Researcher: The target is a Gcp-like domain-containing protein: MNLFYDTCLDDLVIILFDQHFNLIAFKKIDKLNKKVDVVPKLTKDILDENNLNINNIKSFYLNIGPGSFTGSRIAVTYLKTIAQILKTDIYTTTSYLLINKQTKNHIIYLKSSKYSCYEIILDQNKNVISTSLIQNKQIDEINYTDLIYNFSNYLDIFTKVDNLENLKVMYFHEPQIGDIK

The starting nanobody, numbered sequentially along its chain, is: QVQLQESGGGLVQAGDSLRLSCAASGRGFSIYYMGWFRQAPGKEREFVAGILFSDGKAHYADFVKGRFTISRDNVKNTVYLQMNSLKPEDTAVYYCAAEIRRRIGGIKYYQLYWGQGTQVTVSS

Folding the sequences together gives this model.
């Protein structure tokens, strides 16, 4: 059994798959501000409803950002703790790789604040060339319907974490207020 | 409680057509997404087709290749799978699946429900 987590953006998404990445169950909550207590609760609920416990999970798959600073840290902190104890494998992807997989666009606009977004530019190998904070553009959103029902197509954008000490949230530099002119 | 009831399965010959139906019943819910999965003996369950109930946007697995068409009826809370040009390889149990939205205390929750399945057998 495998679990996927995305806590980085506005929604909370947890997906349960079998060993072949066939969909078993998922839980999604729209526009949830306070995710910290909800992530462990939904994890327990999805496992209990399927007659599983956490030691039945072979691997975690997660989005590490960019996203909200607090939201991006919730899944990383929670799953890193479990994986240290149970020696569970962790695989990671990013918000921009998820969107690139769905749209094929190499310029990606992620929400940053009410009036600004991150512009992220990828090269042909999907490496980040540049990031910028810009005025609101039409932001790109993750199509979770496609992700939930076609998850095995996304396996190629996930990277195994070889050492849990190296598992870190992906986020961009915040503008320093002292540097604003 | 939400319950899913499949119907329309059966035994047919290669080249024939079948239409599967799945109706959702219960209280206090709306359908966000519905679709079909199938499982052949000794194989894993696989996605076949799905449809968004809001606008009718459909998604198909590659093996469908235009042979199957998914549609929905918002009034009856029902999804349909029209299966044309059936092949022996299409023999499987077909499961309805629904992504159900509930609003509890002002929060929207989405959860997956499964039907019990309907057998489709395609003889050569």
């Amino acid at each position: 059994m495998n679990l996927f987590y995305d806590t980085c953006l506005d929604d909370l998404v947890i997906i349960l798959f079998d060993q072949h990445f066939n969909l078993i169950a998922f839980k999604k909550i729209d526009k949830l501000n306070k995710k910290v207590d909800v992530v462990p609760k939904l994890t327990k609920d999805i496992l209990d409803e399927n007659n599983l416990n956490i030691n039945n999970i072979k691997s975690f798959y997660l989005n590490i950002g960019p996203g909200s600073f607090t939201g991006s840290r919730i899944a990383v902190t929670y799953l890193k703790t479990i994986a240290q104890i149970l020696k569970t494998d962790i695989y990671t992807t990013t918000s921009y790789l998820l969107i690139n997989k769905q749209t094929k666009n190499h310029i990606i606009y992620l929400k940053s604040s009410k009036y600004s977004c991150y512009e992220i530019i990828l090269d042909q190998n999907k490496n980040v060339i540049s990031t910028s904070l810009i005025q609101n553009k039409q932001i790109d959103e993750i199509n979770y319907t496609d992700l939930i029902y076609n998850f095995s197509n996304y396996l190629d954008i996930f990277t195994k974490v070889d050492n849990l000490e190296n598992l870190k949230v992906m986020y961009f530099h915040e503008p320093q207020i002292g540097d604003i002119k | 409680q939400v319950q899913l009831q499949e119907s329309g399965g059966g035994l047919v010959q290669a080249g024939d057509s079948l239409r599967l139906s799945c109706a959702a019943s219960g209280r206090g819910f709306s359908i966000y997404y519905m679709g079909w999965f199938r499982q052949a003996p000794g194989k894993e369950r696989e996605f076949v087709a799905g449809i968004l109930f809001s606008d009718g946007k459909a998604h198909y697995a590659d093996f469908v290749k235009g042979r199957f068409t998914i549609s929905r009826d918002n009034v009856k809370n029902t999804v349909y799978l029209q299966m044309n040009s059936l092949k022996p390889e299409d023999t499987a149990v077909y499961y309805c699946a629904a992504e159900i939205r509930r609003r509890i205390g002002g929060i929207k929750y989405y959860q997956l429900y499964w039907g019990q399945g309907t057998q489709v057998t395609v003889s050569s």

All structures and binding outcomes here come from computation rather than measurement.

The first candidate is Y32W, in the binder's CDR1, where Tyr32 only grazes target Thr145. Is predicted binding weaker or stronger?

Modeller: Much weaker, and the binder has no reliable placement on the target. Tryptophan may be too bulky, though so faint a contact hardly explains the loss.

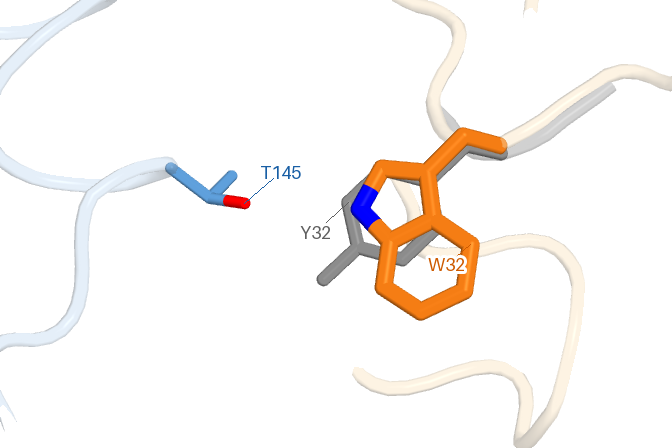
Y32W is shown near target Thr145, with the old side chain gray, the new one orange and target residues blue. Dashes in these pictures mark polar contacts in a single prediction; the discussion ignores those that don't recur across predictions.

Researcher: In CDR3, binder Tyr109 rests against target Ile29. Which bin does Y109D fall into: stronger, weaker or no change?

Modeller: A far weaker predicted binder, with no dependable pose. A small, charged aspartate probably cannot replace an aromatic ring against a hydrophobic side chain.

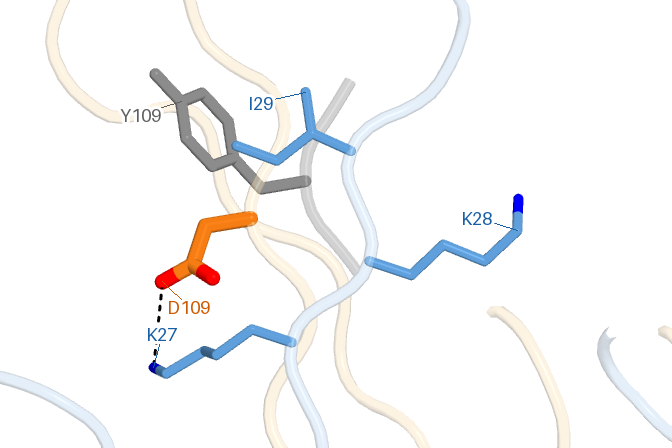
Y109D is shown with target Lys27, Lys28 and Ile29.

Researcher: Binder Glu99, also in CDR3, lies against target Phe26 and hydrogen-bonds to target Tyr149. Does binding drop with E99D?

Modeller: Yes, predicted binding drops sharply, and the pose becomes uncertain. Aspartate keeps the charge but is one carbon shorter, which suggests that reach matters.

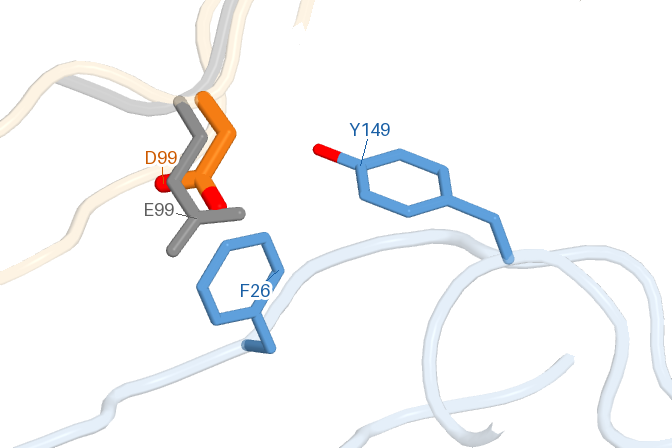
E99D is shown with target Phe26 and Tyr149.

Researcher: Binder Ile107, in CDR3, just brushes target Ile29. What verdict would you give I107R?

Modeller: Favourable; predicted binding goes up, and this becomes the baseline. Arg107 settles against target Ile29 and Leu32. Its long carbon stem probably reaches hydrophobic surface that isoleucine falls short of.

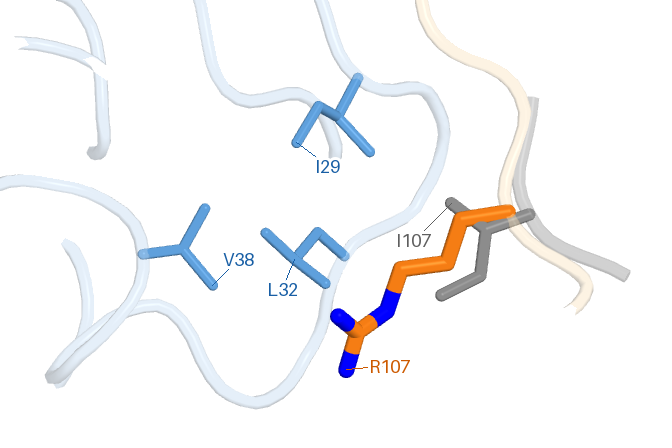
I107R is shown with target Ile29, Leu32 and Val38.

Researcher: E99D/K108R/Y109N changes binder Glu99 and Tyr109, which meet target Phe26, Tyr149 and Ile29, plus Lys108, whose backbone bonds to that of target Asp30. Is it expected to keep, gain or lose binding?

Modeller: Likely to lose a great deal, with no convincing pose. E99D was damaging alone and could be enough, so the other mutations cannot be judged.

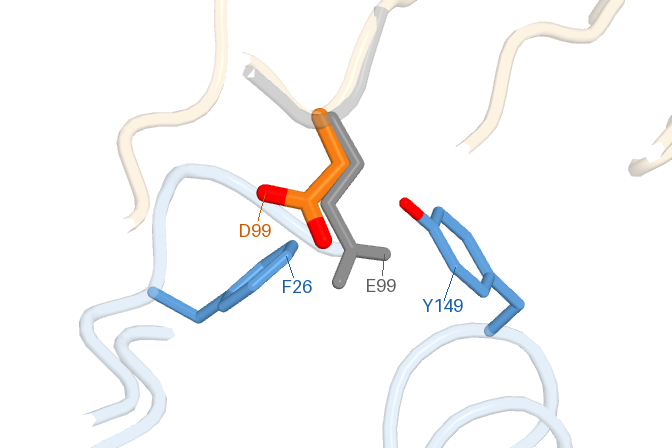
E99D is shown with target Phe26 and Tyr149, with the variant laid onto the earlier design's pose.

Researcher: E99Y puts a ring where the binder's glutamate meets target Phe26 and Tyr149. Weaker or stronger?

Modeller: Much weaker in the prediction, and the placement is unresolved. Since both a shorter acid and a larger aromatic lose, the site seems to need glutamate's combination of length and polarity.

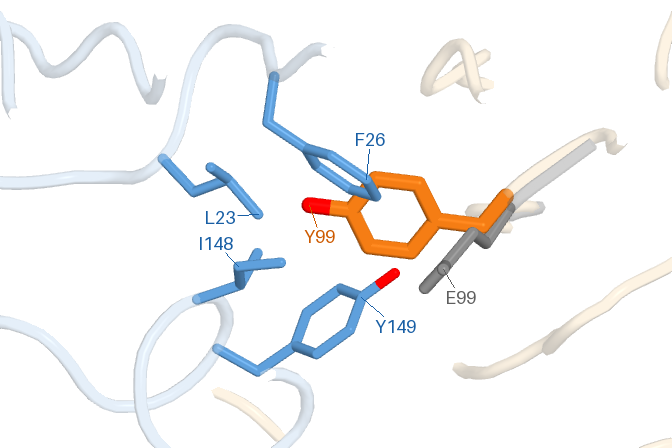
E99Y, overlaid on the earlier design's pose, is shown with target Leu23, Phe26, Ile148 and Tyr149.

Researcher: How would you sort Y33K/E99D/Y109N? Binder Tyr33, in CDR1, leans on target Thr145 and Tyr149, while the other two meet target Phe26, Tyr149 and Ile29.

Modeller: As a far weaker predicted binder, lacking a trustworthy pose. Removing two aromatic rings may cost packing, but E99D again obscures their share.

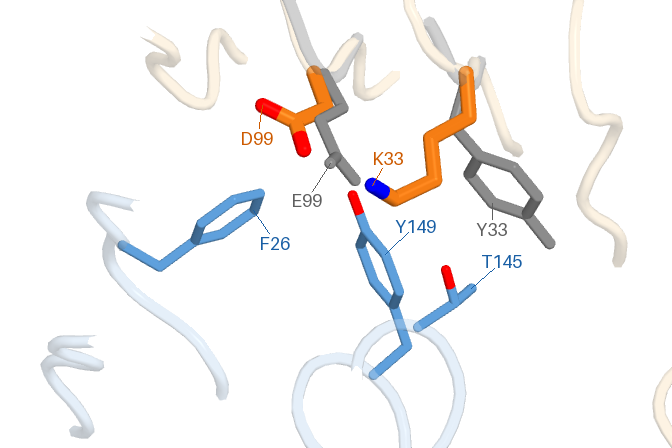
Y33K and E99D, overlaid on the earlier design's pose, are shown with target Phe26, Thr145 and Tyr149.

Researcher: Consider Y32R/Y110W/L112T. Binder Tyr32 skims target Thr145. In CDR3, Tyr110 lies against target Lys28 and Asp30, pairing backbones with the former and hydrogen-bonding to the latter, and Leu112 nestles against target Leu23, Ala25 and Phe26. Does binding drop?

Modeller: Yes, computed binding drops steeply, and no clear pose emerges. Threonine may cover the hydrophobic patch poorly, or tryptophan may crowd its neighbours; this candidate cannot separate the three mutations.

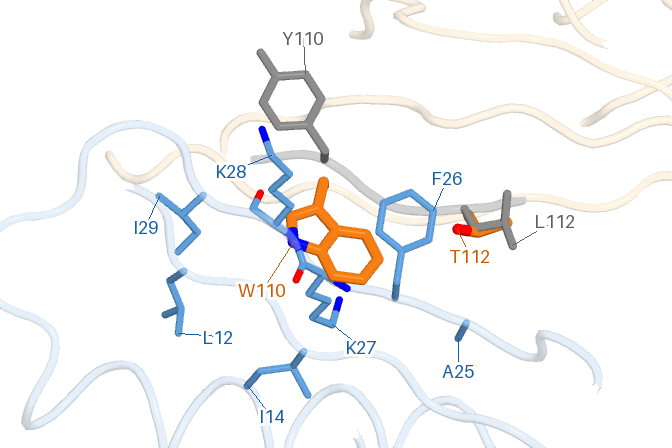
Y110W and L112T, overlaid on the earlier design's pose, are shown with target residues including Ala25, Phe26 and Lys28.

Researcher: What is the verdict on R107D, replacing the binder arginine that covers target Ile29 and Leu32?

Modeller: Unfavourable; predicted binding goes down. Asp107 hardly reaches either residue, consistent with a need for length. Its negative charge may also sit poorly near target Asp30.

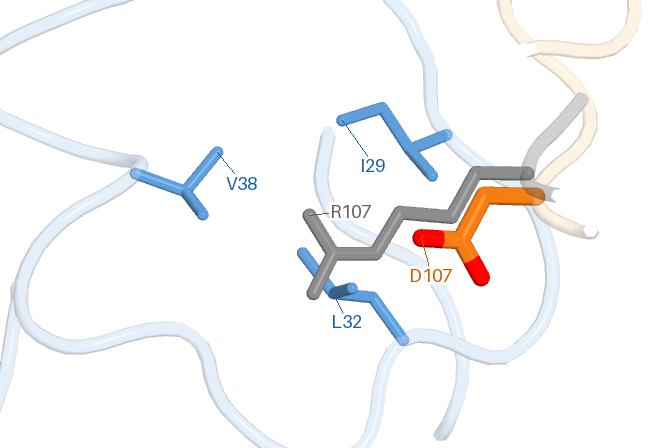
R107D is shown with target Ile29, Leu32 and Val38.

Researcher: Should L52Y/R107P/Q111S keep, gain or lose binding? Binder Leu52, in CDR2, has no lasting target contact, Arg107 covers target Ile29 and Leu32, and Gln111, in CDR3, hydrogen-bonds to target Lys27 and Glu49.

Modeller: It is expected to lose heavily, and its pose is undetermined. Proline could distort the loop just beside its backbone pairing with the target, but that mutation is not isolated here.

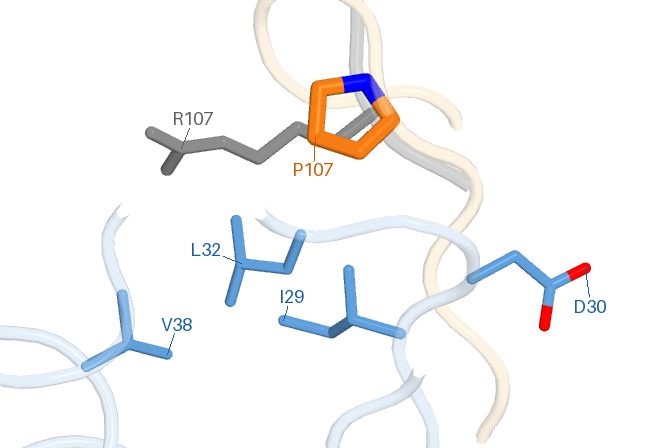
R107P is shown with target Ile29, Asp30, Leu32 and Val38.

Researcher: Take Q111S alone, at the binder glutamine that bonds to target Lys27 and Glu49. Weaker or stronger?

Modeller: Weaker, as modelled. Ser111 loses those bonds and only grazes target Phe26 and Lys27, probably because it is too short. Binder Tyr109 gains packing and a hydrogen bond with target Lys27, and binder Glu99 gains packing with target Tyr149, apparently without making up the loss.

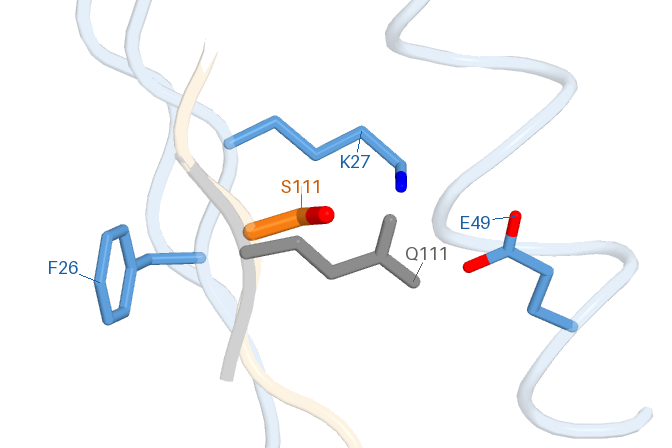
Q111S is shown with target Phe26, Lys27 and Glu49.

Researcher: Binder Leu112 sits on target Leu23, Ala25 and Phe26. Where does L112R belong: stronger, weaker or unchanged?

Modeller: Far weaker by prediction, with no reliable binding arrangement. Arginine would probably bury a charge against a hydrophobic patch that suits leucine.

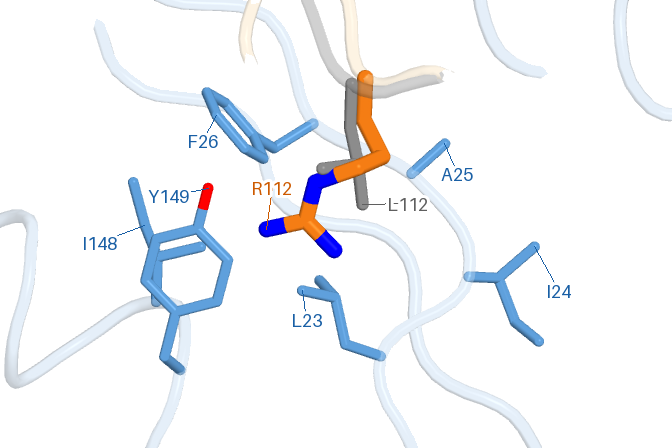
L112R, overlaid on the earlier design's pose, is shown with target residues including Leu23, Ala25, Phe26 and Tyr149.

Researcher: Judge Y110W by itself, where the binder's tyrosine packs and bonds with target Lys28 and Asp30. Does binding drop?

Modeller: Yes, predicted binding falls a long way, leaving the pose in doubt. The larger ring may not fit while the backbones stay paired. This mutation could also account for the loss with Y32R/Y110W/L112T.

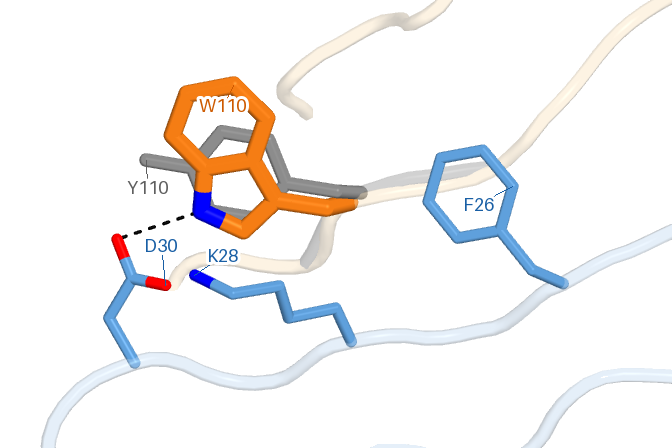
Y110W is shown with target Phe26, Lys28 and Asp30.

Researcher: What about R101V/R107Y/K108R? In the binder's CDR3, Arg101 has no consistent target contact, Arg107 covers target Ile29 and Leu32, and Lys108 pairs backbones with target Asp30. Your verdict?

Modeller: Neutral; predicted binding is about flat, so the baseline still carries only I107R. Val101 makes no regular contact, Tyr107 lies against target Ile29, Lys31 and Leu32, and Arg108 keeps the backbone bond. This suggests that reach matters more than positive charge at 107, though the mutations could offset one another.

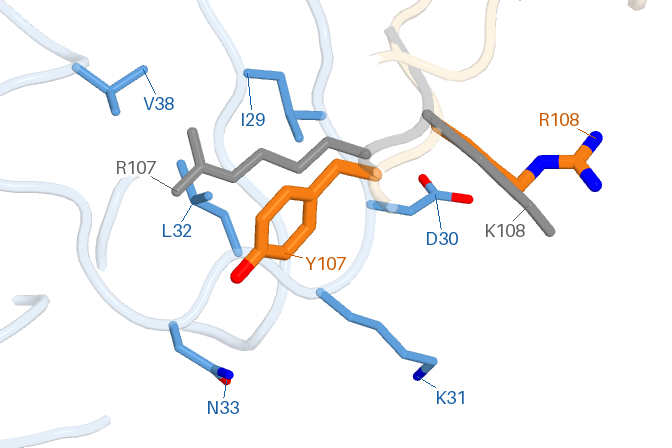
R107Y and K108R are shown with target residues including Ile29, Asp30, Lys31 and Leu32.

Researcher: Is L52I/Y110H/Q111S expected to keep, gain or lose binding? Binder Leu52 has no stable target partner, Tyr110 engages target Lys28 and Asp30, and Gln111 bonds to target Lys27 and Glu49.

Modeller: It is expected to gain a great deal, and becomes the baseline. Ile52 still lacks a stable partner, His110 keeps the tyrosine's packing and hydrogen bonds, and Ser111 merely brushes target Phe26 and Lys27. A smaller polar ring may fit better beside target Asp30, but the contacts do not explain the gain. Q111S was unfavourable alone and neither other mutation is isolated, so the credit belongs to the combination.

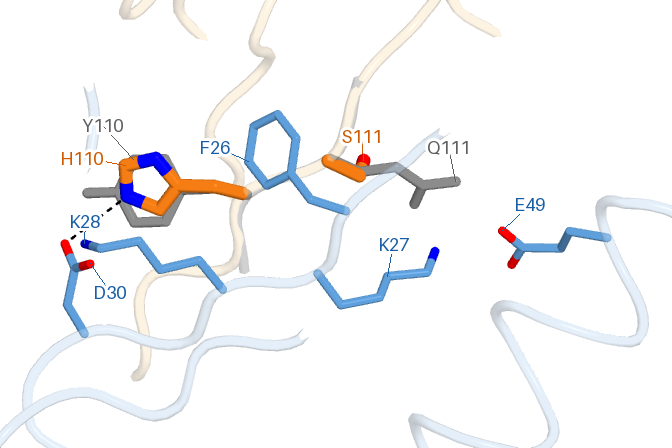
Y110H and Q111S are shown with target Phe26, Lys27, Lys28, Asp30 and Glu49.

Researcher: Which design is best overall?

Modeller: The one carrying L52I/I107R/Y110H/Q111S, with a confidently modelled interface and far better predicted binding than the start: QVQLQESGGGLVQAGDSLRLSCAASGRGFSIYYMGWFRQAPGKEREFVAGIIFSDGKAHYADFVKGRFTISRDNVKNTVYLQMNSLKPEDTAVYYCAAEIRRRIGGRKYHSLYWGQGTQVTVSS

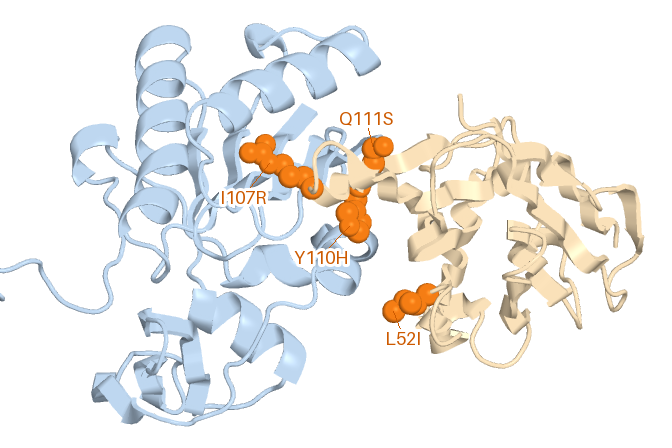
The whole final complex is shown with the target pale blue, the binder pale orange and side chains that differ from the start as orange spheres.

Researcher: What does this target want from a binder?

Modeller: The predictions favour a CDR3 that pairs its backbone at 108 and 110 with target Asp30 and Lys28. Around that pairing, they favour a long side chain such as arginine at 107 over target Ile29 and Leu32, tyrosine at 109 against target Ile29, and leucine at 112 on the hydrophobic patch around target Phe26. Binder position 99 prefers glutamate, which reaches target Tyr149. Position 110 takes tyrosine or histidine, with histidine doing best in the company of Ile52 and Ser111.

Binder Tyr33 adds packing against target Thr145 and Tyr149, and framework Glu44, Arg45 and Trp114 bond to target Asn22, Leu23 and Ile24 respectively, though no candidate isolates their contributions.

The predictions argue against tryptophan at binder positions 32 or 110, aspartate at 99, 107 or 109, tyrosine at 99, arginine at 112, and serine at 111 on its own.